A nanobody against a deazaflavin-dependent oxidoreductase

A phenylalanine sits among polar and acidic neighbours on a helix near the start of our target, a nitroreductase family deazaflavin-dependent oxidoreductase from Chloroflexota. What should a nanobody bring to such a surface?

The target sequence: MSRIPESVQFHLETDMVIDITTTGRRTGLPRRIEIWAHYMRGKIFIASRPGKRSWHSNMISNKNFMIHFKGTLPTNLPAIARPVFDKSEREEIFGIIRQETSFEERKNMVVNEWVEMGCLVEATLK

The starting nanobody, our first incumbent: QVQLVESGGGLVQAGGSLRLSCAASGSLSGIGYIGWYRQAPGKERELVAAIASRSGFTYYADSVKGRFTISRDNAKNTVYLQMNSLKPEDTAVYYCAADHRTSFDLYWGQGTQVTVSS

Computed backbone of the complex, before any changes:
Amino acid sequence: MSRIPESVQFHLETDMVIDITTTGRRTGLPRRIEIWAHYMRGKIFIASRPGKRSWHSNMISNKNFMIHFKGTLPTNLPAIARPVFDKSEREEIFGIIRQETSFEERKNMVVNEWVEMGCLVEATLK
Amino acid sequence: QVQLVESGGGLVQAGGSLRLSCAASGSLSGIGYIGWYRQAPGKERELVAAIASRSGFTYYADSVKGRFTISRDNAKNTVYLQMNSLKPEDTAVYYCAADHRTSFDLYWGQGTQVTVSS
Repeated sequence: MSRIPESVQFHLETDMVIDITTTGRRTGLPRRIEIWAHYMRGKIFIASRPGKRSWHSNMISNKNFMIHFKGTLPTNLPAIARPVFDKSEREEIFGIIRQETSFEERKNMVVNEWVEMGCLVEATLK
Repeated sequence: QVQLVESGGGLVQAGGSLRLSCAASGSLSGIGYIGWYRQAPGKERELVAAIASRSGFTYYADSVKGRFTISRDNAKNTVYLQMNSLKPEDTAVYYCAADHRTSFDLYWGQGTQVTVSS
């Protein structure tokens, strides 16, 4: 269990806007995008509304990616993706996100739709 | 736009204390972090302390840990920097700054001089 540096801990909030850099599934090239993430229950979750997402497919193909914390004290860290597929676990995590987020879009989440077709990954900082 | 106005700077003897204030006004929705930077003559501006607007988590540069405390009064939209055990090397212009939590635009105050005599 590695200690989280203060400069990283500064960024860990219930609702975060970060960038991620994944490895393109077909090209092998780095792909950087902006995405919403959540620090909840001591864990980082990356989620998207129902639909197919390149970032999710890339993480399934290669679990190694970079998280980019932006703004004050910008920090880039390697991370490992754990895509969450188990229905029960997805129900728990999406439920927590809807309950605790301040992001208006996610406060209005229809949890069953996100459980069935949403993208969900737990990120572990290396 | 966000406006930041610093106050509380001045001349103080080594070992003394000062409290800086940063009053924020304007479009305050979406502010992610408010912090204090300082710039000594001939040196680069450096982050001294910051406070996350939503969580309240604080950050301090190593050079000021244990001596400086950042705090916030939400009713007044004001962030404070309590500076204790001041040293001559703390002499600098101190700037309040804020960033936007989604665009990361930076907003700066005009600065306030802190001078610590030995």

Every structure here is computed, and every effect on binding is estimated from those models rather than measured. Residues are numbered sequentially along each chain, without an antibody numbering scheme.

1. What happens if the binder takes Arg54 to Gly in CDR2, with Asp99 to Pro and Phe104 to Tyr in CDR3? The starting design has no reliable placement on the target, so these residues have no known partners. Predicted affinity decreases. The variant cannot be placed either, leaving no contacts to explain the result.

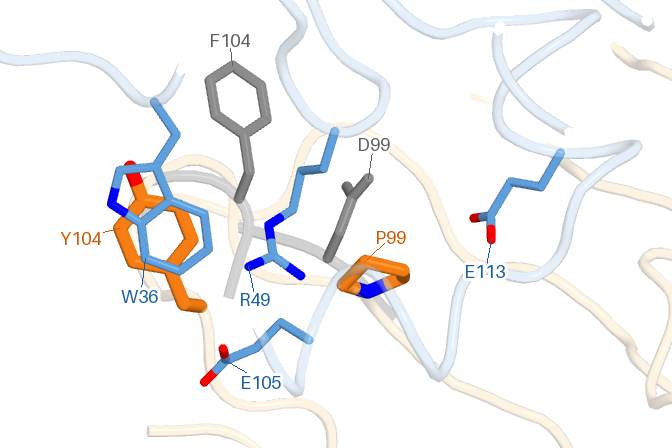
Phe104 to Tyr and Asp99 to Pro near target Trp36, Arg49 and Glu105, with the old binder laid onto the new pose, old side chains gray, new ones orange and target residues blue. The close-ups each come from a single predicted structure, whose polar contacts are dashed; some don't hold up in repeat predictions, and the text doesn't count them.

2. And Arg54 to Gly alone, still with no known partner for the arginine? This is predicted to strengthen binding, and it becomes the incumbent. A credible complex appears, with Gly54 just grazing target Glu13. Perhaps the smaller, more flexible residue lets CDR2 settle. The previous loss therefore seems to come from one or both CDR3 substitutions.

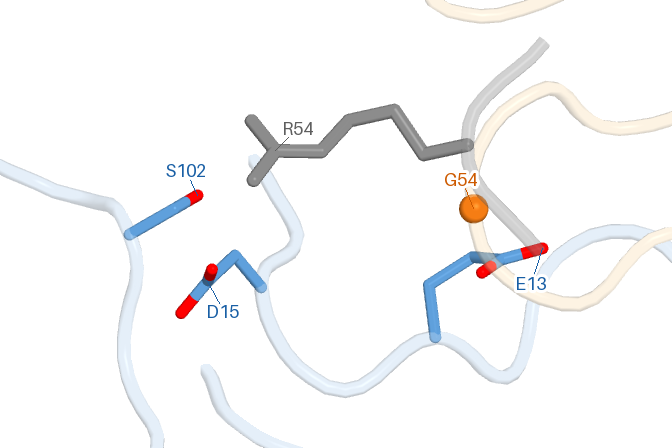
Arg54 to Gly, with target Glu13, Asp15 and Ser102.

3. What does Tyr59 to Ser do in CDR2, where the ring rests against target Phe10 and Leu73? Predicted affinity decreases sharply, and the model no longer finds a dependable pose. Serine keeps a hydroxyl but probably cannot cover those two hydrophobic side chains.

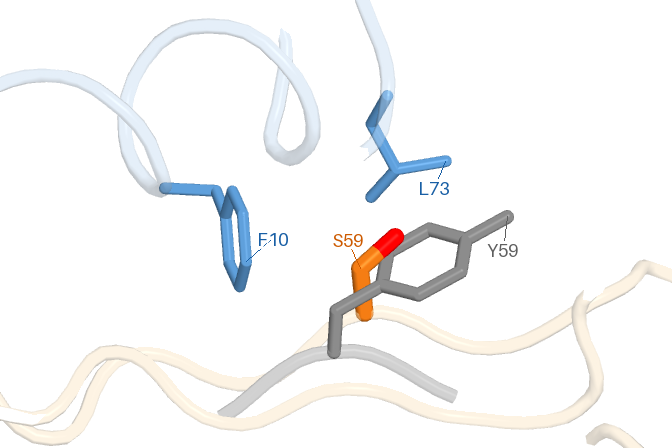
Tyr59 to Ser, with target Phe10 and Leu73.

4. How does Phe104 to His fare, given that this CDR3 ring lies against target Val17, Lys70 and Gly71? It is predicted to weaken binding greatly, and the binder's placement becomes uncertain. With the rest of the incumbent unchanged, a smaller, more polar ring may be a poor replacement for that packing.

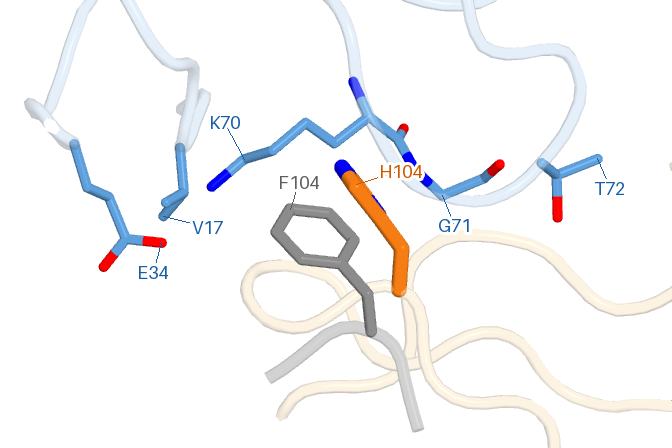
Phe104 to His, laid onto the earlier pose, with target Val17, Lys70 and Gly71.

5. What about Asp99 to Phe, when the aspartate hydrogen-bonds to both the backbone and side chain of target Thr72? A large decrease in predicted affinity follows, with no trustworthy complex. Phenylalanine's side chain can make neither bond, and in this setting nothing appears to compensate.

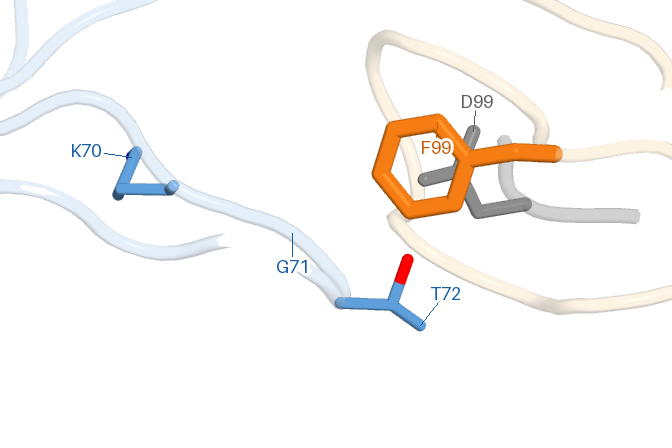
Asp99 to Phe, with target Lys70, Gly71 and Thr72.

6. Where do Ser55 to Ile, Phe57 to Arg and Phe104 to Gln lead? In CDR2, Ser55 hydrogen-bonds to target Glu13 and Phe57 contacts Glu6, Gln9 and Phe10, while Phe104 covers Val17, Lys70 and Gly71. The trio is predicted to weaken binding severely, leaving no settled pose. A hydroxyl and two rings disappear together, so we cannot single out a cause.

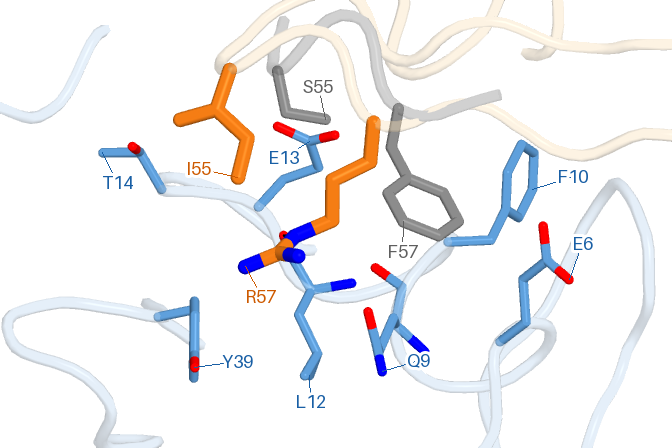
Phe57 to Arg and Ser55 to Ile, with target Glu6, Gln9, Phe10 and Glu13.

7. Does Arg101 to Val matter, when this CDR3 arginine only brushes target Val17 and Ser102? Predicted affinity decreases steeply, and the pose becomes unreliable. Such faint contacts do not explain the loss, though a positive charge may help near an acidic surface.

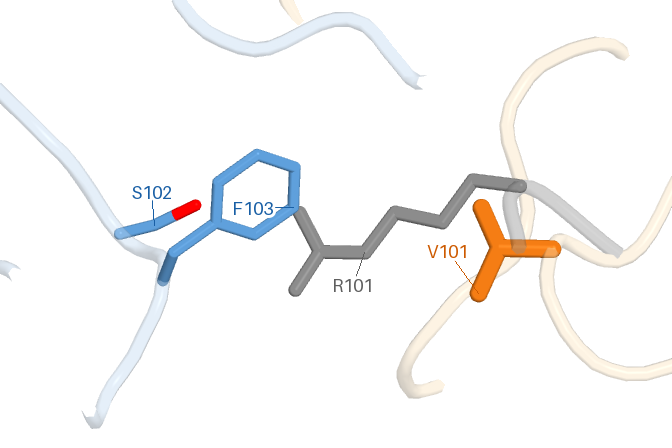
Arg101 to Val, laid onto the earlier pose, with target Ser102 and Phe103.

8. What comes of Tyr33 to Trp in CDR1, where the tyrosine leans on target Phe10? The substitution is predicted to weaken binding substantially, and no convincing complex remains. The larger indole may fit badly, or the missing hydroxyl may matter.

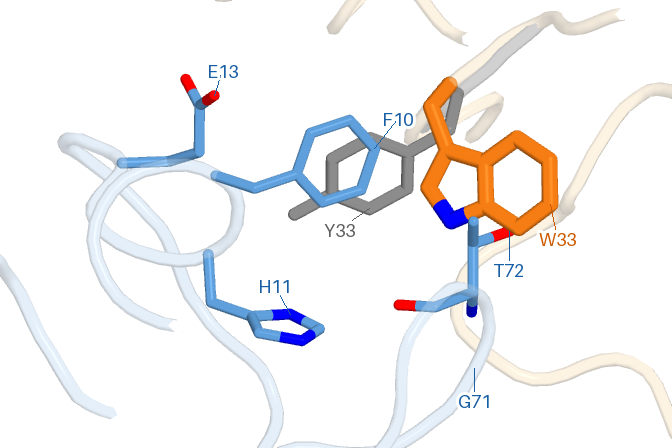
Tyr33 to Trp, laid onto the earlier pose, with target Phe10, Glu13 and Thr72.

9. Then what of Tyr33 to Phe, a ring of the same size for the contact with target Phe10? Predicted affinity again decreases greatly, without a dependable pose. Excess bulk cannot explain this one. Both replacements lack the hydroxyl, which suggests it matters, although the incumbent shows no hydrogen bond from it to the target.

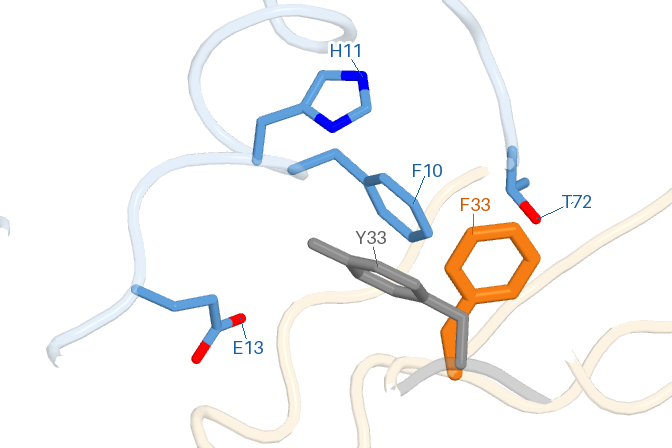
Tyr33 to Phe, laid onto the earlier pose, with target Phe10, Glu13 and Thr72.

10. Suppose Phe57 to Tyr, Asp99 to Phe and Phe104 to His arrive together? The old residues meet, respectively, the target helix at Glu6, Gln9 and Phe10; Thr72; and Val17, Lys70 and Gly71. The combination is predicted to strengthen binding greatly and becomes the incumbent. The pose shifts: Tyr57 lies on Gln9, Phe10 and Glu13, Phe99 meets Asp15, and His104 hydrogen-bonds to Asp15 while contacting Val17 and Lys70. Binder Ser55 loses its backbone bond to Glu13, but Ala52 now touches that glutamate, and Tyr33 reaches Thr14 and hydrogen-bonds to Thr72. Two of these substitutions fare badly alone, so the gain probably depends on the rearrangement, and none earns sole credit.

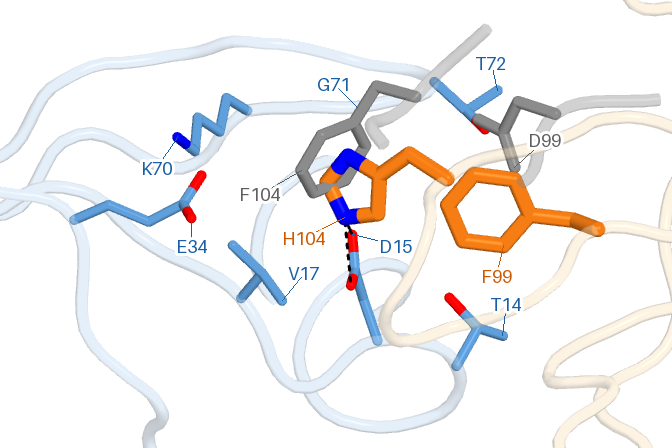
Phe104 to His and Asp99 to Phe, with target Asp15, Val17, Lys70 and Thr72.

11. What would Arg101 to Ala do? The arginine now contacts target Asp15, pairs backbones with Met16, hydrogen-bonds to the Ser102 backbone and forms a salt bridge with Glu105. Predicted affinity decreases drastically, and the binder has no clear placement. Alanine could keep a backbone bond, so the side chain's reach and charge are the likely losses.

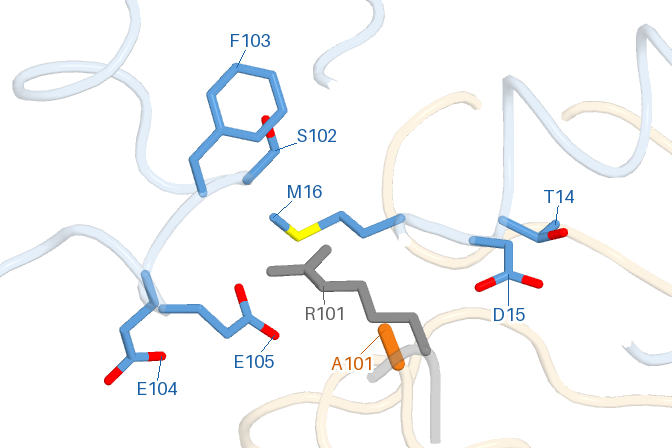
Arg101 to Ala, laid onto the earlier pose, with target Asp15, Met16, Ser102 and Glu105.

12. How about Gly30 to Ala, Tyr57 to Arg and Phe99 to Ile? Gly30 in CDR1 skims target Glu105, Tyr57 covers Gln9, Phe10 and Glu13, and Phe99 touches Asp15. Together they are predicted to weaken binding heavily. The binder adopts a different pose, with Ile99 on target Thr27 and no lasting contact for Ala30 or Arg57. Losing two rings may undo the earlier fit, but their effects cannot be separated from the alanine's.

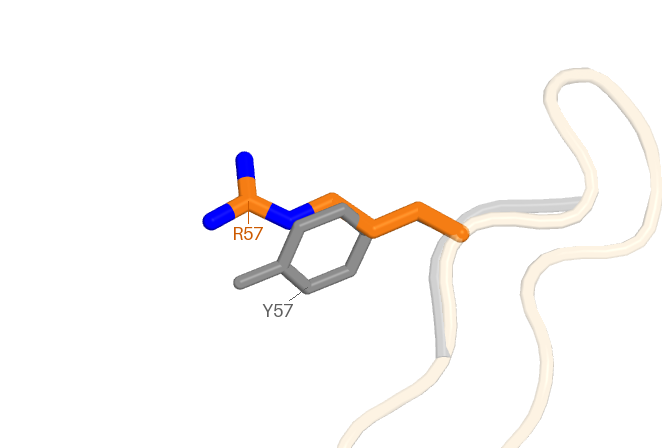
Tyr57 to Arg, with the old binder laid onto the new pose and no target residue near enough to draw.

13. What if Gly54 to Arg restores the original residue, where glycine now has no consistent partner? Predicted affinity increases, and this variant is the new incumbent. Arg54 forms a salt bridge with target Glu100, and binder Arg101 gains a hydrogen bond to that residue's backbone. Removing this arginine helps in round 2, so its value seems to depend on a pose that brings Glu100 within reach.

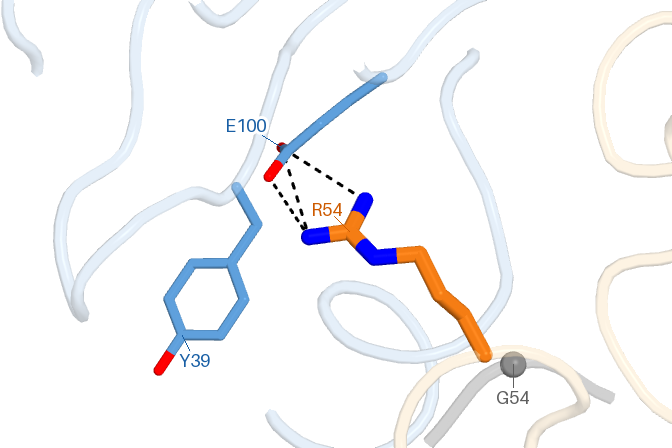
Gly54 to Arg, with target Tyr39 and Glu100.

14. How does Tyr57 to Asp play out against the tyrosine's partners, target Gln9, Phe10 and Glu13? It is predicted to weaken binding. Asp57 retains only Glu13, placing like charges together, while binder Ala52 loses Glu13 and Arg101 loses Asp15. Repulsion and reduced ring packing probably both contribute.

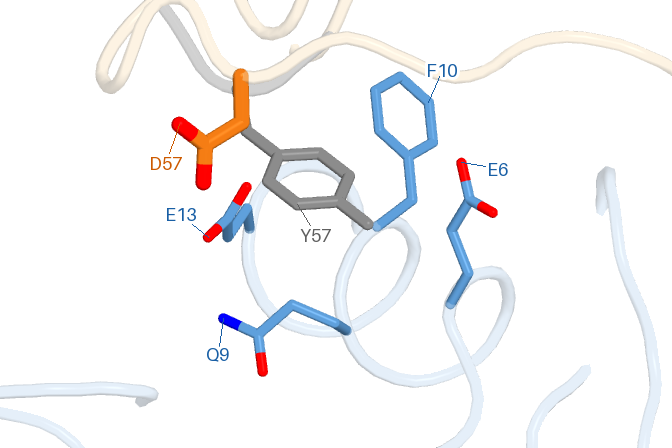
Tyr57 to Asp, with target Gln9, Phe10 and Glu13.

15. What follows from Ser29 to Ile, Phe99 to Lys and Thr102 to Val? Ser29 in CDR1 has no regular partner, Phe99 rests on target Asp15, and Thr102 in CDR3 contacts Met16 and Trp36. Predicted affinity decreases. Ile29 grazes target Ser102, Val102 keeps threonine's partners, and Lys99 hydrogen-bonds to Thr72 instead of touching Asp15. Binder His104 also loses Lys70. The change at 99 is a plausible cause, but it is not isolated.

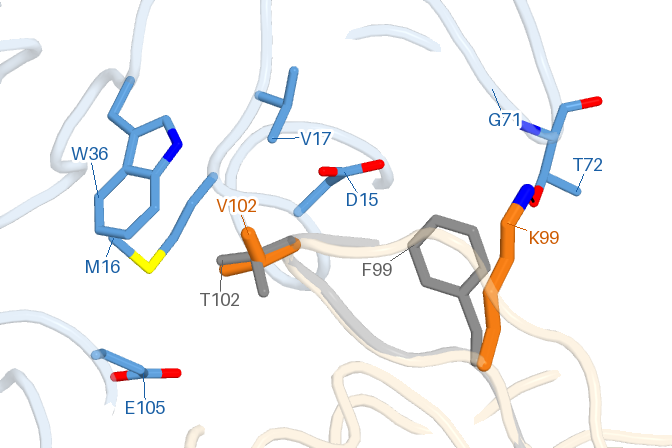
Thr102 to Val and Phe99 to Lys, with target Asp15, Met16, Trp36 and Thr72.

16. What does Arg101 to Tyr bring, where arginine engages target Asp15, Met16, the Glu100 backbone and Glu105? It is predicted to weaken binding considerably. Tyr101 contacts Asp15 and Phe103 and hydrogen-bonds to the target's Ser102 backbone, while binder Phe99 and His104 pick up Gly71 and the Val17 backbone. However, the salt bridges to Glu105 and Glu100 are gone, as is binder Thr102's hold on Met16 and Trp36. As valine and alanine also suggest, this position seems to need a long, positive side chain.

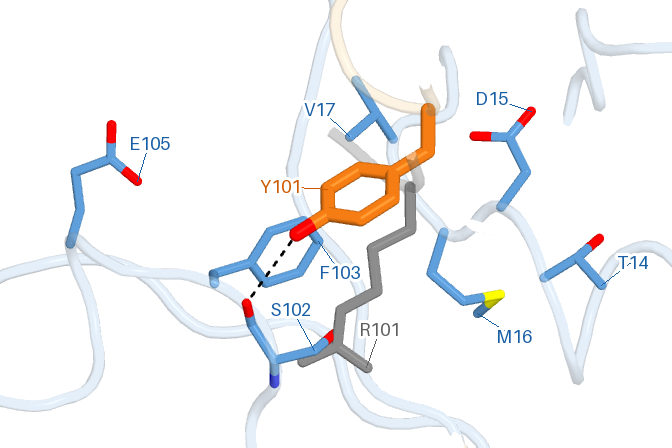
Arg101 to Tyr, with target Asp15, Met16, Phe103 and Glu105.

17. What of Gly30 to Ser, Ser55 to Asp and His104 to Leu? Gly30 lightly touches target Glu105, Ser55 hydrogen-bonds to Glu13, and His104 bonds to Asp15 beside Val17 and Lys70. The result is a large decrease in predicted affinity, with no reliable pose. Aspartate could repel Glu13 and leucine cannot replace histidine's hydrogen bond, though neither is tested alone.

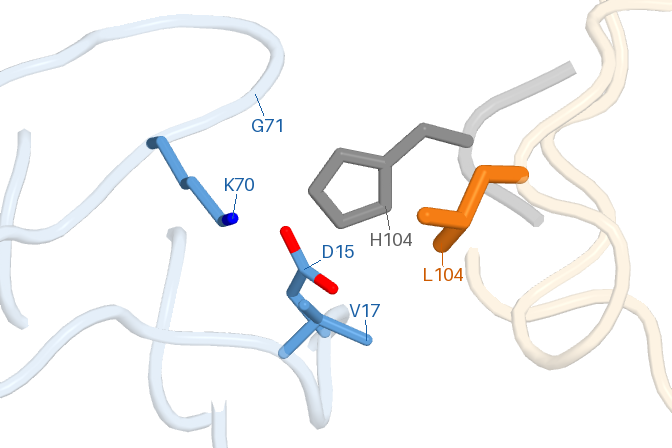
His104 to Leu, laid onto the earlier pose, with target Asp15, Val17 and Lys70.

18. And Tyr59 to Asp, with the tyrosine spanning target Glu6, Phe10 and Leu73? This is predicted to weaken binding. Asp59 still touches Phe10 but gives up Leu73 and brings its charge near Glu6. Binder Tyr33 loses Thr72, and His104 loses Lys70. As with serine, a short polar residue appears to cover this patch poorly, here with added repulsion.

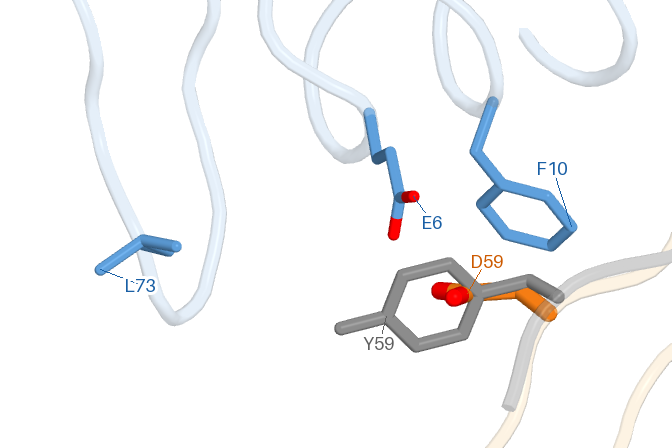
Tyr59 to Asp, with target Glu6, Phe10 and Leu73.

The best design is the incumbent from round 13, with a confidently modelled interface and far higher predicted affinity than the start. It carries Phe57 to Tyr, Asp99 to Phe and Phe104 to His, with Arg54 restored.

Its sequence: QVQLVESGGGLVQAGGSLRLSCAASGSLSGIGYIGWYRQAPGKERELVAAIASRSGYTYYADSVKGRFTISRDNAKNTVYLQMNSLKPEDTAVYYCAAFHRTSHDLYWGQGTQVTVSS

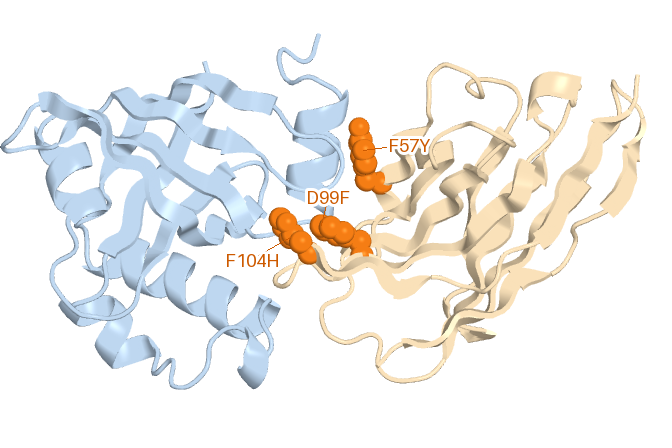
The whole final complex, with the target pale blue, the binder pale orange and side chains that differ from the start as orange spheres.

So what does this target want? The predictions favor aromatic cover around its Phe10, supplied by binder Tyr33, Tyr57 and Tyr59, with Tyr33's hydroxyl reaching Thr72. They favor arginine at binder position 101 for target Glu105 and, in this pose, at 54 for Glu100. Binder Phe99 and His104 suit target Asp15 when introduced together with Tyr57.

Other modelled contacts are less well tested: binder Ser55 bonds to target Glu13, Thr102 meets Met16 and Trp36, and framework Leu47 and Lys65 meet Leu73 and Glu6. The predictions argue against acidic residues facing target Glu6 or Glu13, short side chains at binder positions 57 and 59, and replacing Tyr33 or Arg101. They also caution against assuming that a substitution's effect carries over from one pose to another.